A surface that mixes exposed backbone with hydrophobic and charged side chains poses a double problem: a binder must supply well-aimed hydrogen-bond partners while covering the nonpolar groups beside them. The target here, a VOC domain-containing protein, presents such a surface to a nanobody.

Target sequence: MEKLIHSILAVFPTPNIEETAKYYNEVMGFRMVKYLDVKEPHICLYRDRVEIILTKANSEKIYTNRELYGYGEDSYFITDNQEALQNEFISKGAKIVRPLHITDYNNLEFVLEDIDGRWIAFGMKQK

Starting nanobody: QVQLQESGGGLVQPGGSLRLSCAASGSTPSFDSMGWYRQPPGKQREWVATINKSLNTQYADSVKGRFAISRDNAKNTVYLQMNDLKPEDTAVYYCNALDLYGSSWGQGTQVTVSS

All structures and changes in binding described here are predictions of a computational model, not experimental observations. Residues are numbered sequentially along each chain, without an antibody numbering scheme.

At the outset, the nanobody's three complementarity-determining regions (CDRs) and part of its framework lie against the target segment from R98 to D104 and its surroundings. Each step mutates the parent sequence, meaning the best design so far, and mutations carry forward only when the variant outperforms it.

## Step 1: N52W/Y101K

N52 in CDR2 rests against target I102 and T103 and hydrogen-bonds to the T103 backbone, while Y101 in CDR3 grazes target R98 and W119. The variant underperforms severely in silico. No reliable binding arrangement emerges, possibly because tryptophan cannot reproduce the compact amide's hydrogen bond, although K101 may also contribute.

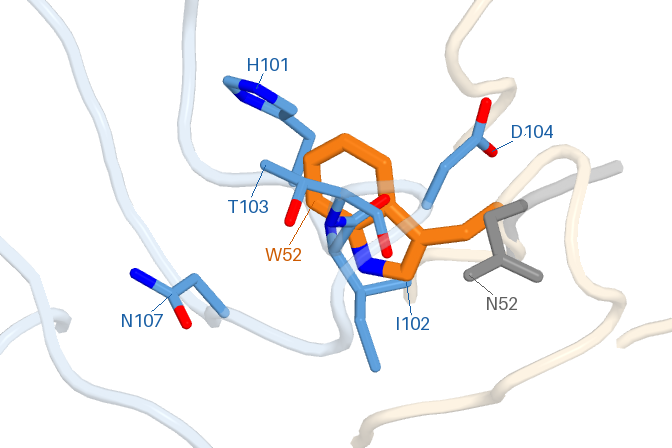
N52W overlaid on the parent pose, with the old side chain gray, the new one orange and target residues H101 to D104 and N107 blue. The close-ups each come from a single predicted structure, whose polar contacts are dashed; the text goes by what most predictions agree on, which may be fewer bonds.

## Step 2: S33R/G102S

S33 in CDR1 lies against target H101, and G102 in CDR3 skims target V97, R98 and W119. In silico, this pair underperforms by a wide margin. The complex cannot be modelled with confidence; arginine may be too long for the space serine occupies.

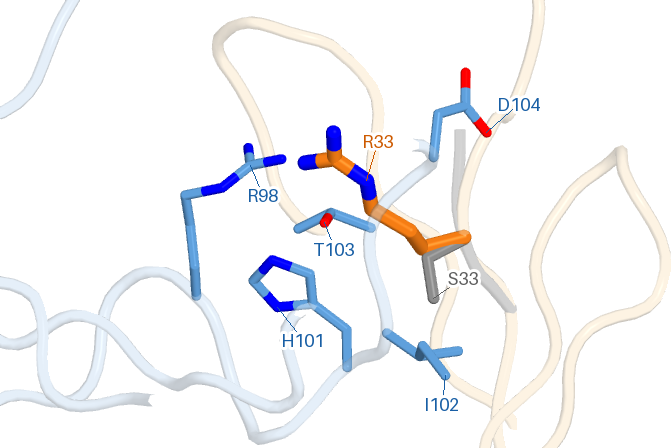
S33R beside target R98 and H101 to D104.

## Step 3: P29V/L98A

P29 in CDR1 has no consistent target contact, whereas L98 in CDR3 leans on target R98 and H101. The variant underperforms in silico. V29 remains uninvolved, A98 scarcely reaches target R98, and binder S103 loses contact with target P99. Shortening the leucine probably removes useful packing.

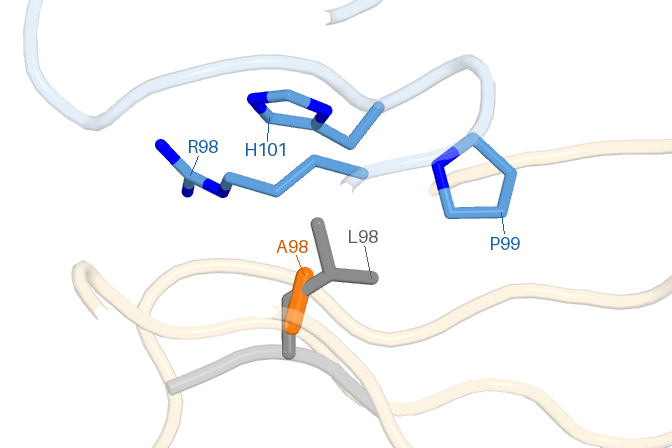
L98A with target R98, P99 and H101.

## Step 4: L98K/L100I

Both mutations fall in CDR3, where L98 meets target R98 and H101 and L100 brushes target Y71, R98 and W119. The result underperforms heavily in silico, with no dependable pose. Repulsion between the new lysine and target R98 is one plausible cause.

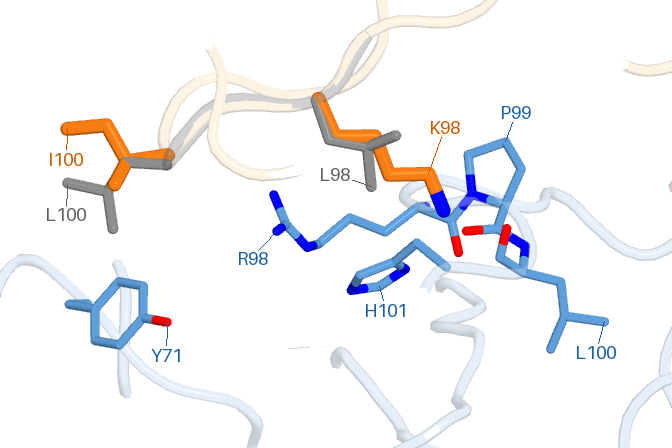
L98K/L100I overlaid on the parent pose, near target Y71, R98 and H101.

## Step 5: L98P/G102W

Proline replaces the leucine lying on target R98 and H101, and tryptophan replaces the glycine near target V97, R98 and W119. This combination underperforms in silico. Yet P98 keeps both partners, W102 makes only light contact, and binder S33, Q58 and L100 gain hydrogen bonds. The contacts do not explain the loss.

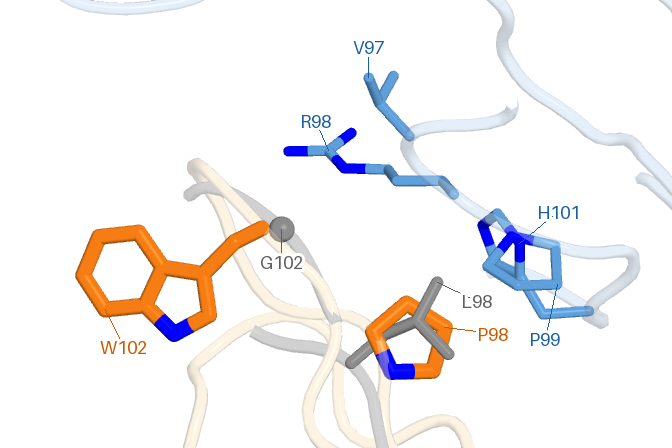
L98P/G102W with target V97, R98, P99 and H101.

## Step 6: Q58A/L100R

Q58 in CDR2 contacts target L108 and Q126, while binder L100 only brushes target Y71, R98 and W119. The variant outperforms the starting design in silico and becomes the parent sequence.

A58 settles against target I102 and L108, and R100 against target Y71. Binder N56 also reaches target I102, and the backbone of binder T57 hydrogen-bonds to target Q126. A methyl group plausibly suits the aliphatic patch, and arginine often lies well against aromatic rings, so either mutation could be responsible.

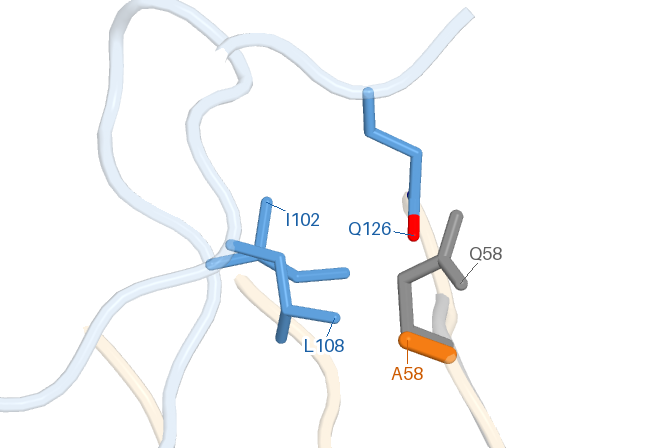
Q58A with target I102, L108 and Q126.

## Step 7: N52W/S103P

Binder N52 touches target I102 and bonds to the T103 backbone, while S103 in CDR3 rests on target P99. In silico the variant greatly underperforms its parent, and its placement is uncertain. A second failure involving N52W casts suspicion on the tryptophan, though proline could also distort CDR3.

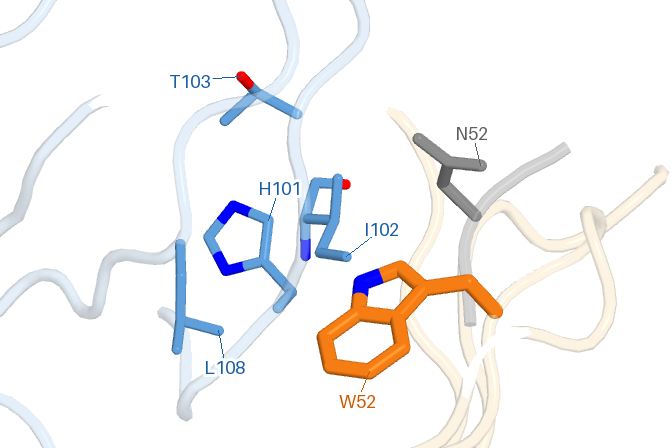
N52W among target H101, I102, T103 and L108.

## Step 8: T57I/A58R

In CDR2, T57 bonds through its backbone to target Q126, and A58 sits on target I102 and L108. The pair underperforms in silico. R58 keeps both contacts and hydrogen-bonds to Q126, but I57 lacks the backbone bond and merely grazes target I102. A long, charged side chain may be a poor match for this nonpolar patch.

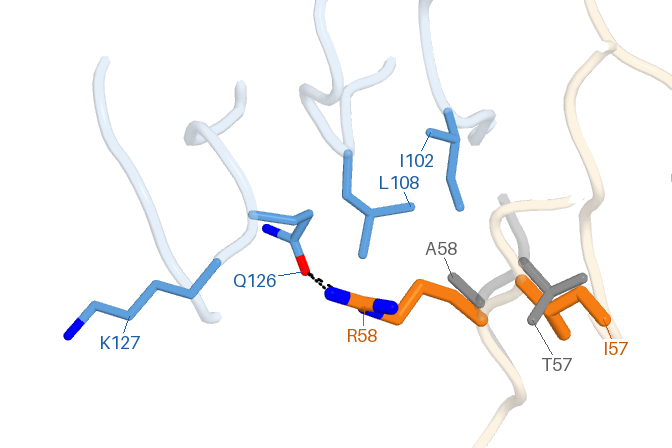
T57I/A58R with target I102, L108, Q126 and K127.

## Step 9: A58V/G102E

Binder A58 contacts target I102 and L108, and G102 lightly touches target V97 and R98. This variant outperforms the parent sequence in silico, and both mutations are kept.

V58 holds the same partners, while E102 hardly touches target R98. Binder S33 and T50 gain hydrogen bonds to the target I102 backbone, although contacts made by N56, T57 and S103 lapse. Valine may fill the hydrophobic patch more fully, but its effect cannot be separated from that of an added negative charge near R98.

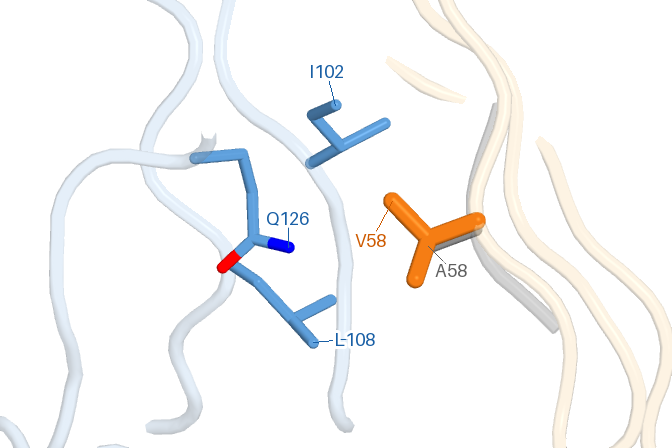
A58V with target I102, L108 and Q126.

## Step 10: S33E/S103F

Binder S33 now both touches target H101 and bonds to the I102 backbone, while S103 skims target V97 and P99. The mutations underperform sharply in silico and yield no trustworthy pose. Glutamate cannot donate a hydrogen bond as serine does, and it may be repelled by nearby target D104.

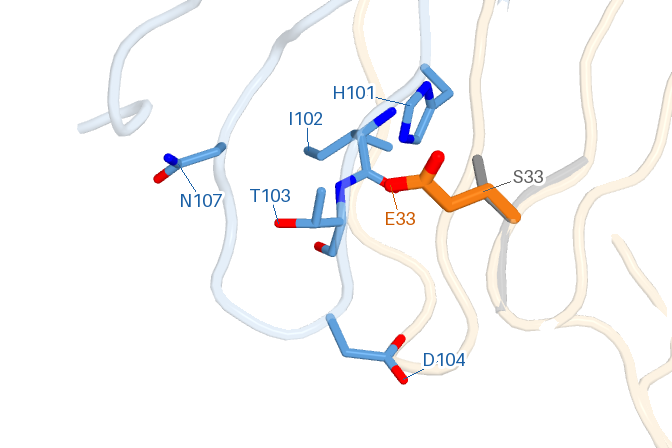
S33E overlaid on the parent pose, beside target H101 to D104 and N107.

## Step 11: T50H/T57N

T50 in CDR2 contacts target H101 and I102 and bonds to the I102 backbone; T57 no longer has a steady partner. In silico, the variant outperforms the parent sequence and replaces it.

H50 retains only the H101 contact, and N57 stays unengaged. Binder N56 gains contact with target N106, while Q44 loses target S91 and V58 loses target L108. Favorable packing between the two histidine rings is conceivable, but the contacts alone do not account for the gain.

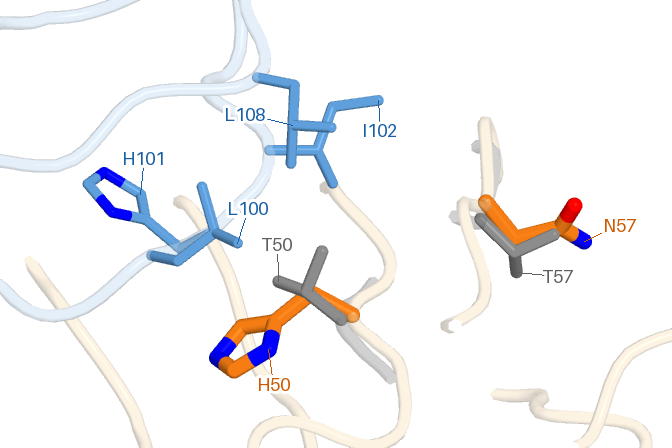
T50H/T57N with target L100, H101, I102 and L108.

## Step 12: I51N/Y101R

I51 in CDR2 grazes target I102, and binder Y101 lightly touches target G70, Y71, R98 and W119. The variant underperforms in silico. Both new residues remain marginal, while binder N56 parts from target N106 and R100 from target Y71. Position 51 usually faces a nanobody's core, so asparagine there may unsettle CDR2.

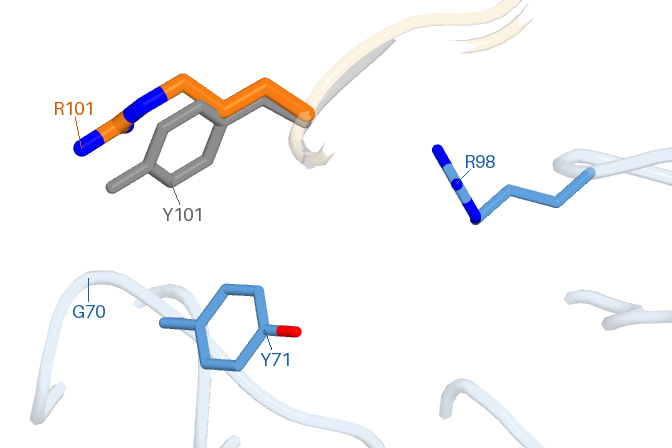
Y101R near target G70, Y71 and R98.

## Step 13: N56T/V58L

In CDR2, N56 lies against target N106 and V58 against target I102. This pair underperforms badly in silico. Contacts nevertheless expand: T56 adds target I102, L58 adds target L108 and Q126, and binder N52 bonds to target N106. Crowding is possible, but the contacts offer no clear explanation.

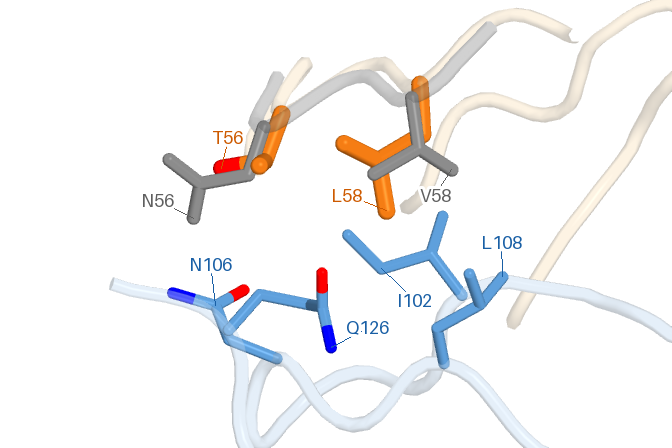
N56T/V58L with target I102, N106, L108 and Q126.

## Step 14: N96F/R100S

In CDR3, N96 just reaches target P99, and R100 rests on target Y71. The variant underperforms by a large margin in silico, leaving no credible model of the complex. Phenylalanine may intrude on the region around P99, and serine is probably too short to reach Y71.

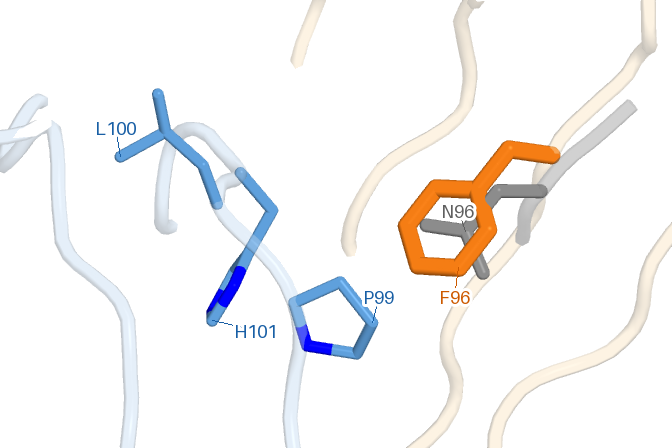
N96F beside target P99, L100 and H101.

## Step 15: D32T/S103I

D32 in CDR1 sits against target D104 despite their like charges, and binder S103 skims target V97 and P99. In silico, the pair strongly underperforms. T32 keeps the D104 contact without the repulsion, and I103 presses on target R98 and P99. However, binder L98 loses its packing with R98, and N52 with target T103. The isoleucine may displace a more useful contact, masking any benefit of removing the charge.

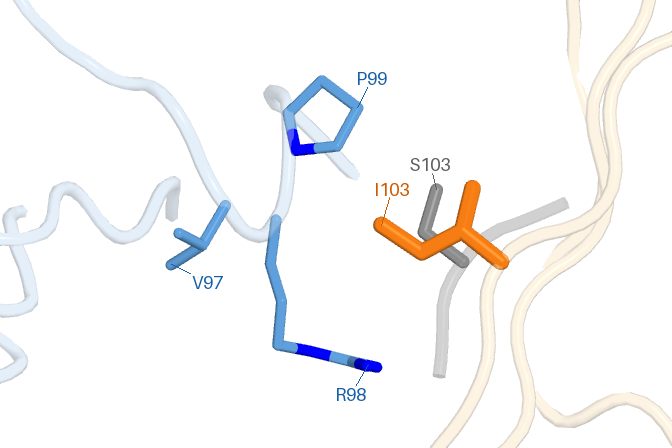
S103I with target V97, R98 and P99.

## Step 16: S33Y/L98T

Binder S33 engages target H101 and the I102 backbone, while L98 covers target R98 and H101. The variant underperforms severely in silico. Y33 spreads across target R98, P99 and H101, T98 makes only glancing contacts, and the nanobody shifts. Its framework gains contacts with target N87, I90 and S91, but Y37 loses its hydrogen bond to target Q86. The large ring seems to fit only at the expense of the earlier alignment.

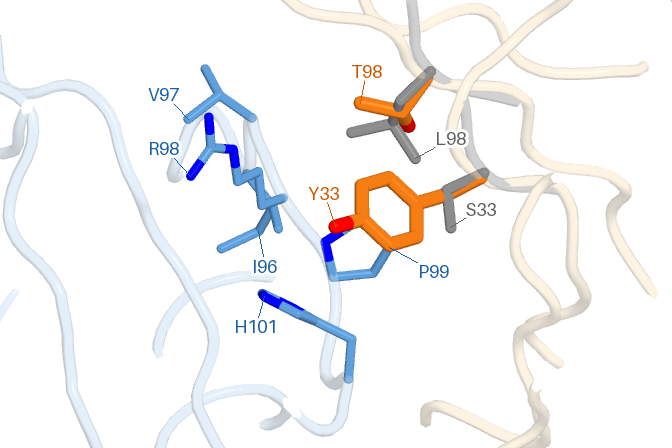
S33Y/L98T with the parent overlaid on the new pose, near target I96 to P99 and H101.

## Step 17: V58T/Y101R

Binder V58 contacts target I102, and Y101 brushes target G70, Y71, R98 and W119. Together the mutations underperform in silico. T58 keeps I102 and hydrogen-bonds to target Q126, R101 bonds to the target G70 backbone, and binder N52 loses packing with target T103. The new bonds may not repay the cost of stripping water from more polar side chains.

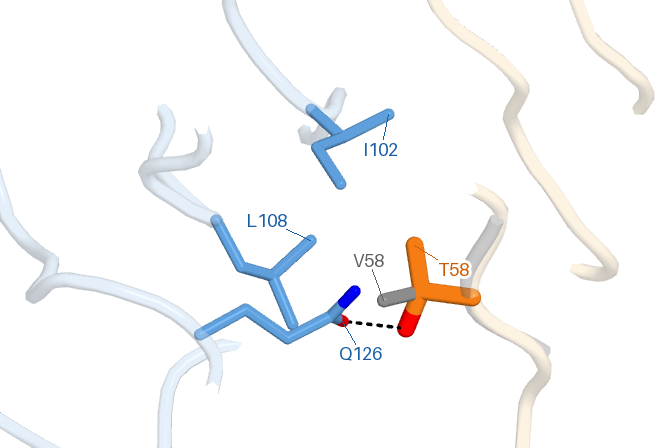
V58T with target I102, L108 and Q126.

## Step 18: S33M/N52S

Binder S33 and N52 bond to the backbone of target I102 and T103, respectively, and between them touch target H101, T103 and D104. The variant underperforms heavily in silico and cannot be placed reliably. Both bonds are probably at risk, since methionine has no hydroxyl and serine has less reach than asparagine.

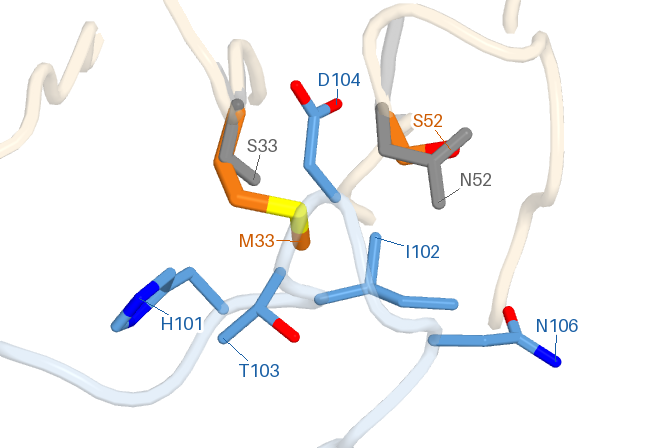
S33M/N52S overlaid on the parent pose, beside target H101 to D104 and N106.

## What the target favors

The best design arises in step 11 and far outperforms the starting nanobody in silico, with a confidently predicted interface. It carries T50H/T57N/Q58V/L100R/G102E.

Final sequence: QVQLQESGGGLVQPGGSLRLSCAASGSTPSFDSMGWYRQPPGKQREWVAHINKSLNNVYADSVKGRFAISRDNAKNTVYLQMNDLKPEDTAVYYCNALDRYESSWGQGTQVTVSS

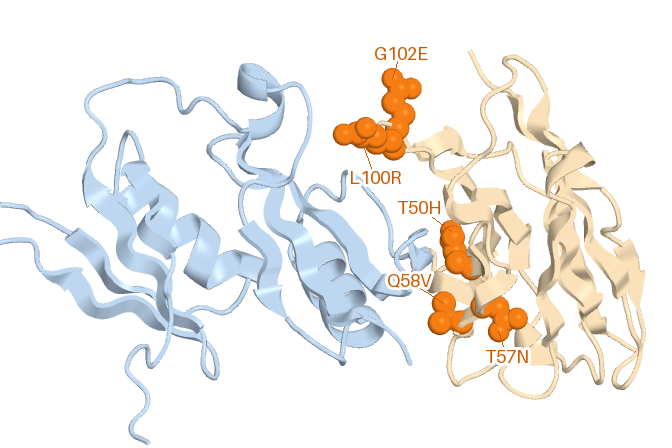
The final complex, with the target pale blue, the binder pale orange and side chains that differ from the start shown as orange spheres.

Because every step changes two residues, preferences at single positions remain inferences. The predictions favor compact polar side chains facing the backbone of target I102 and T103, namely serine at binder position 33 and asparagine at 52. They also favor leucine at 98, against target R98 and H101. Every variant that replaces one of these underperforms. Framework residues Y37, W47 and W105, which are never varied, supply aromatic packing around target P99, L100 and L108.

Gains in predicted binding accompany a small nonpolar residue at binder position 58 near target I102, histidine at 50 against target H101, and arginine at 100 against target Y71. Binder N57 and E102 arrive alongside these changes but make little or no direct contact.

The predictions disfavor bulky or charged residues at binder position 33, tryptophan at 52, larger or polar replacements for V58, positive charge at 101, and proline or large hydrophobic groups at 103. Extra contacts alone are a poor guide: the favored designs preserve the small hydrogen-bonding residues along the target backbone and refine the packing around them.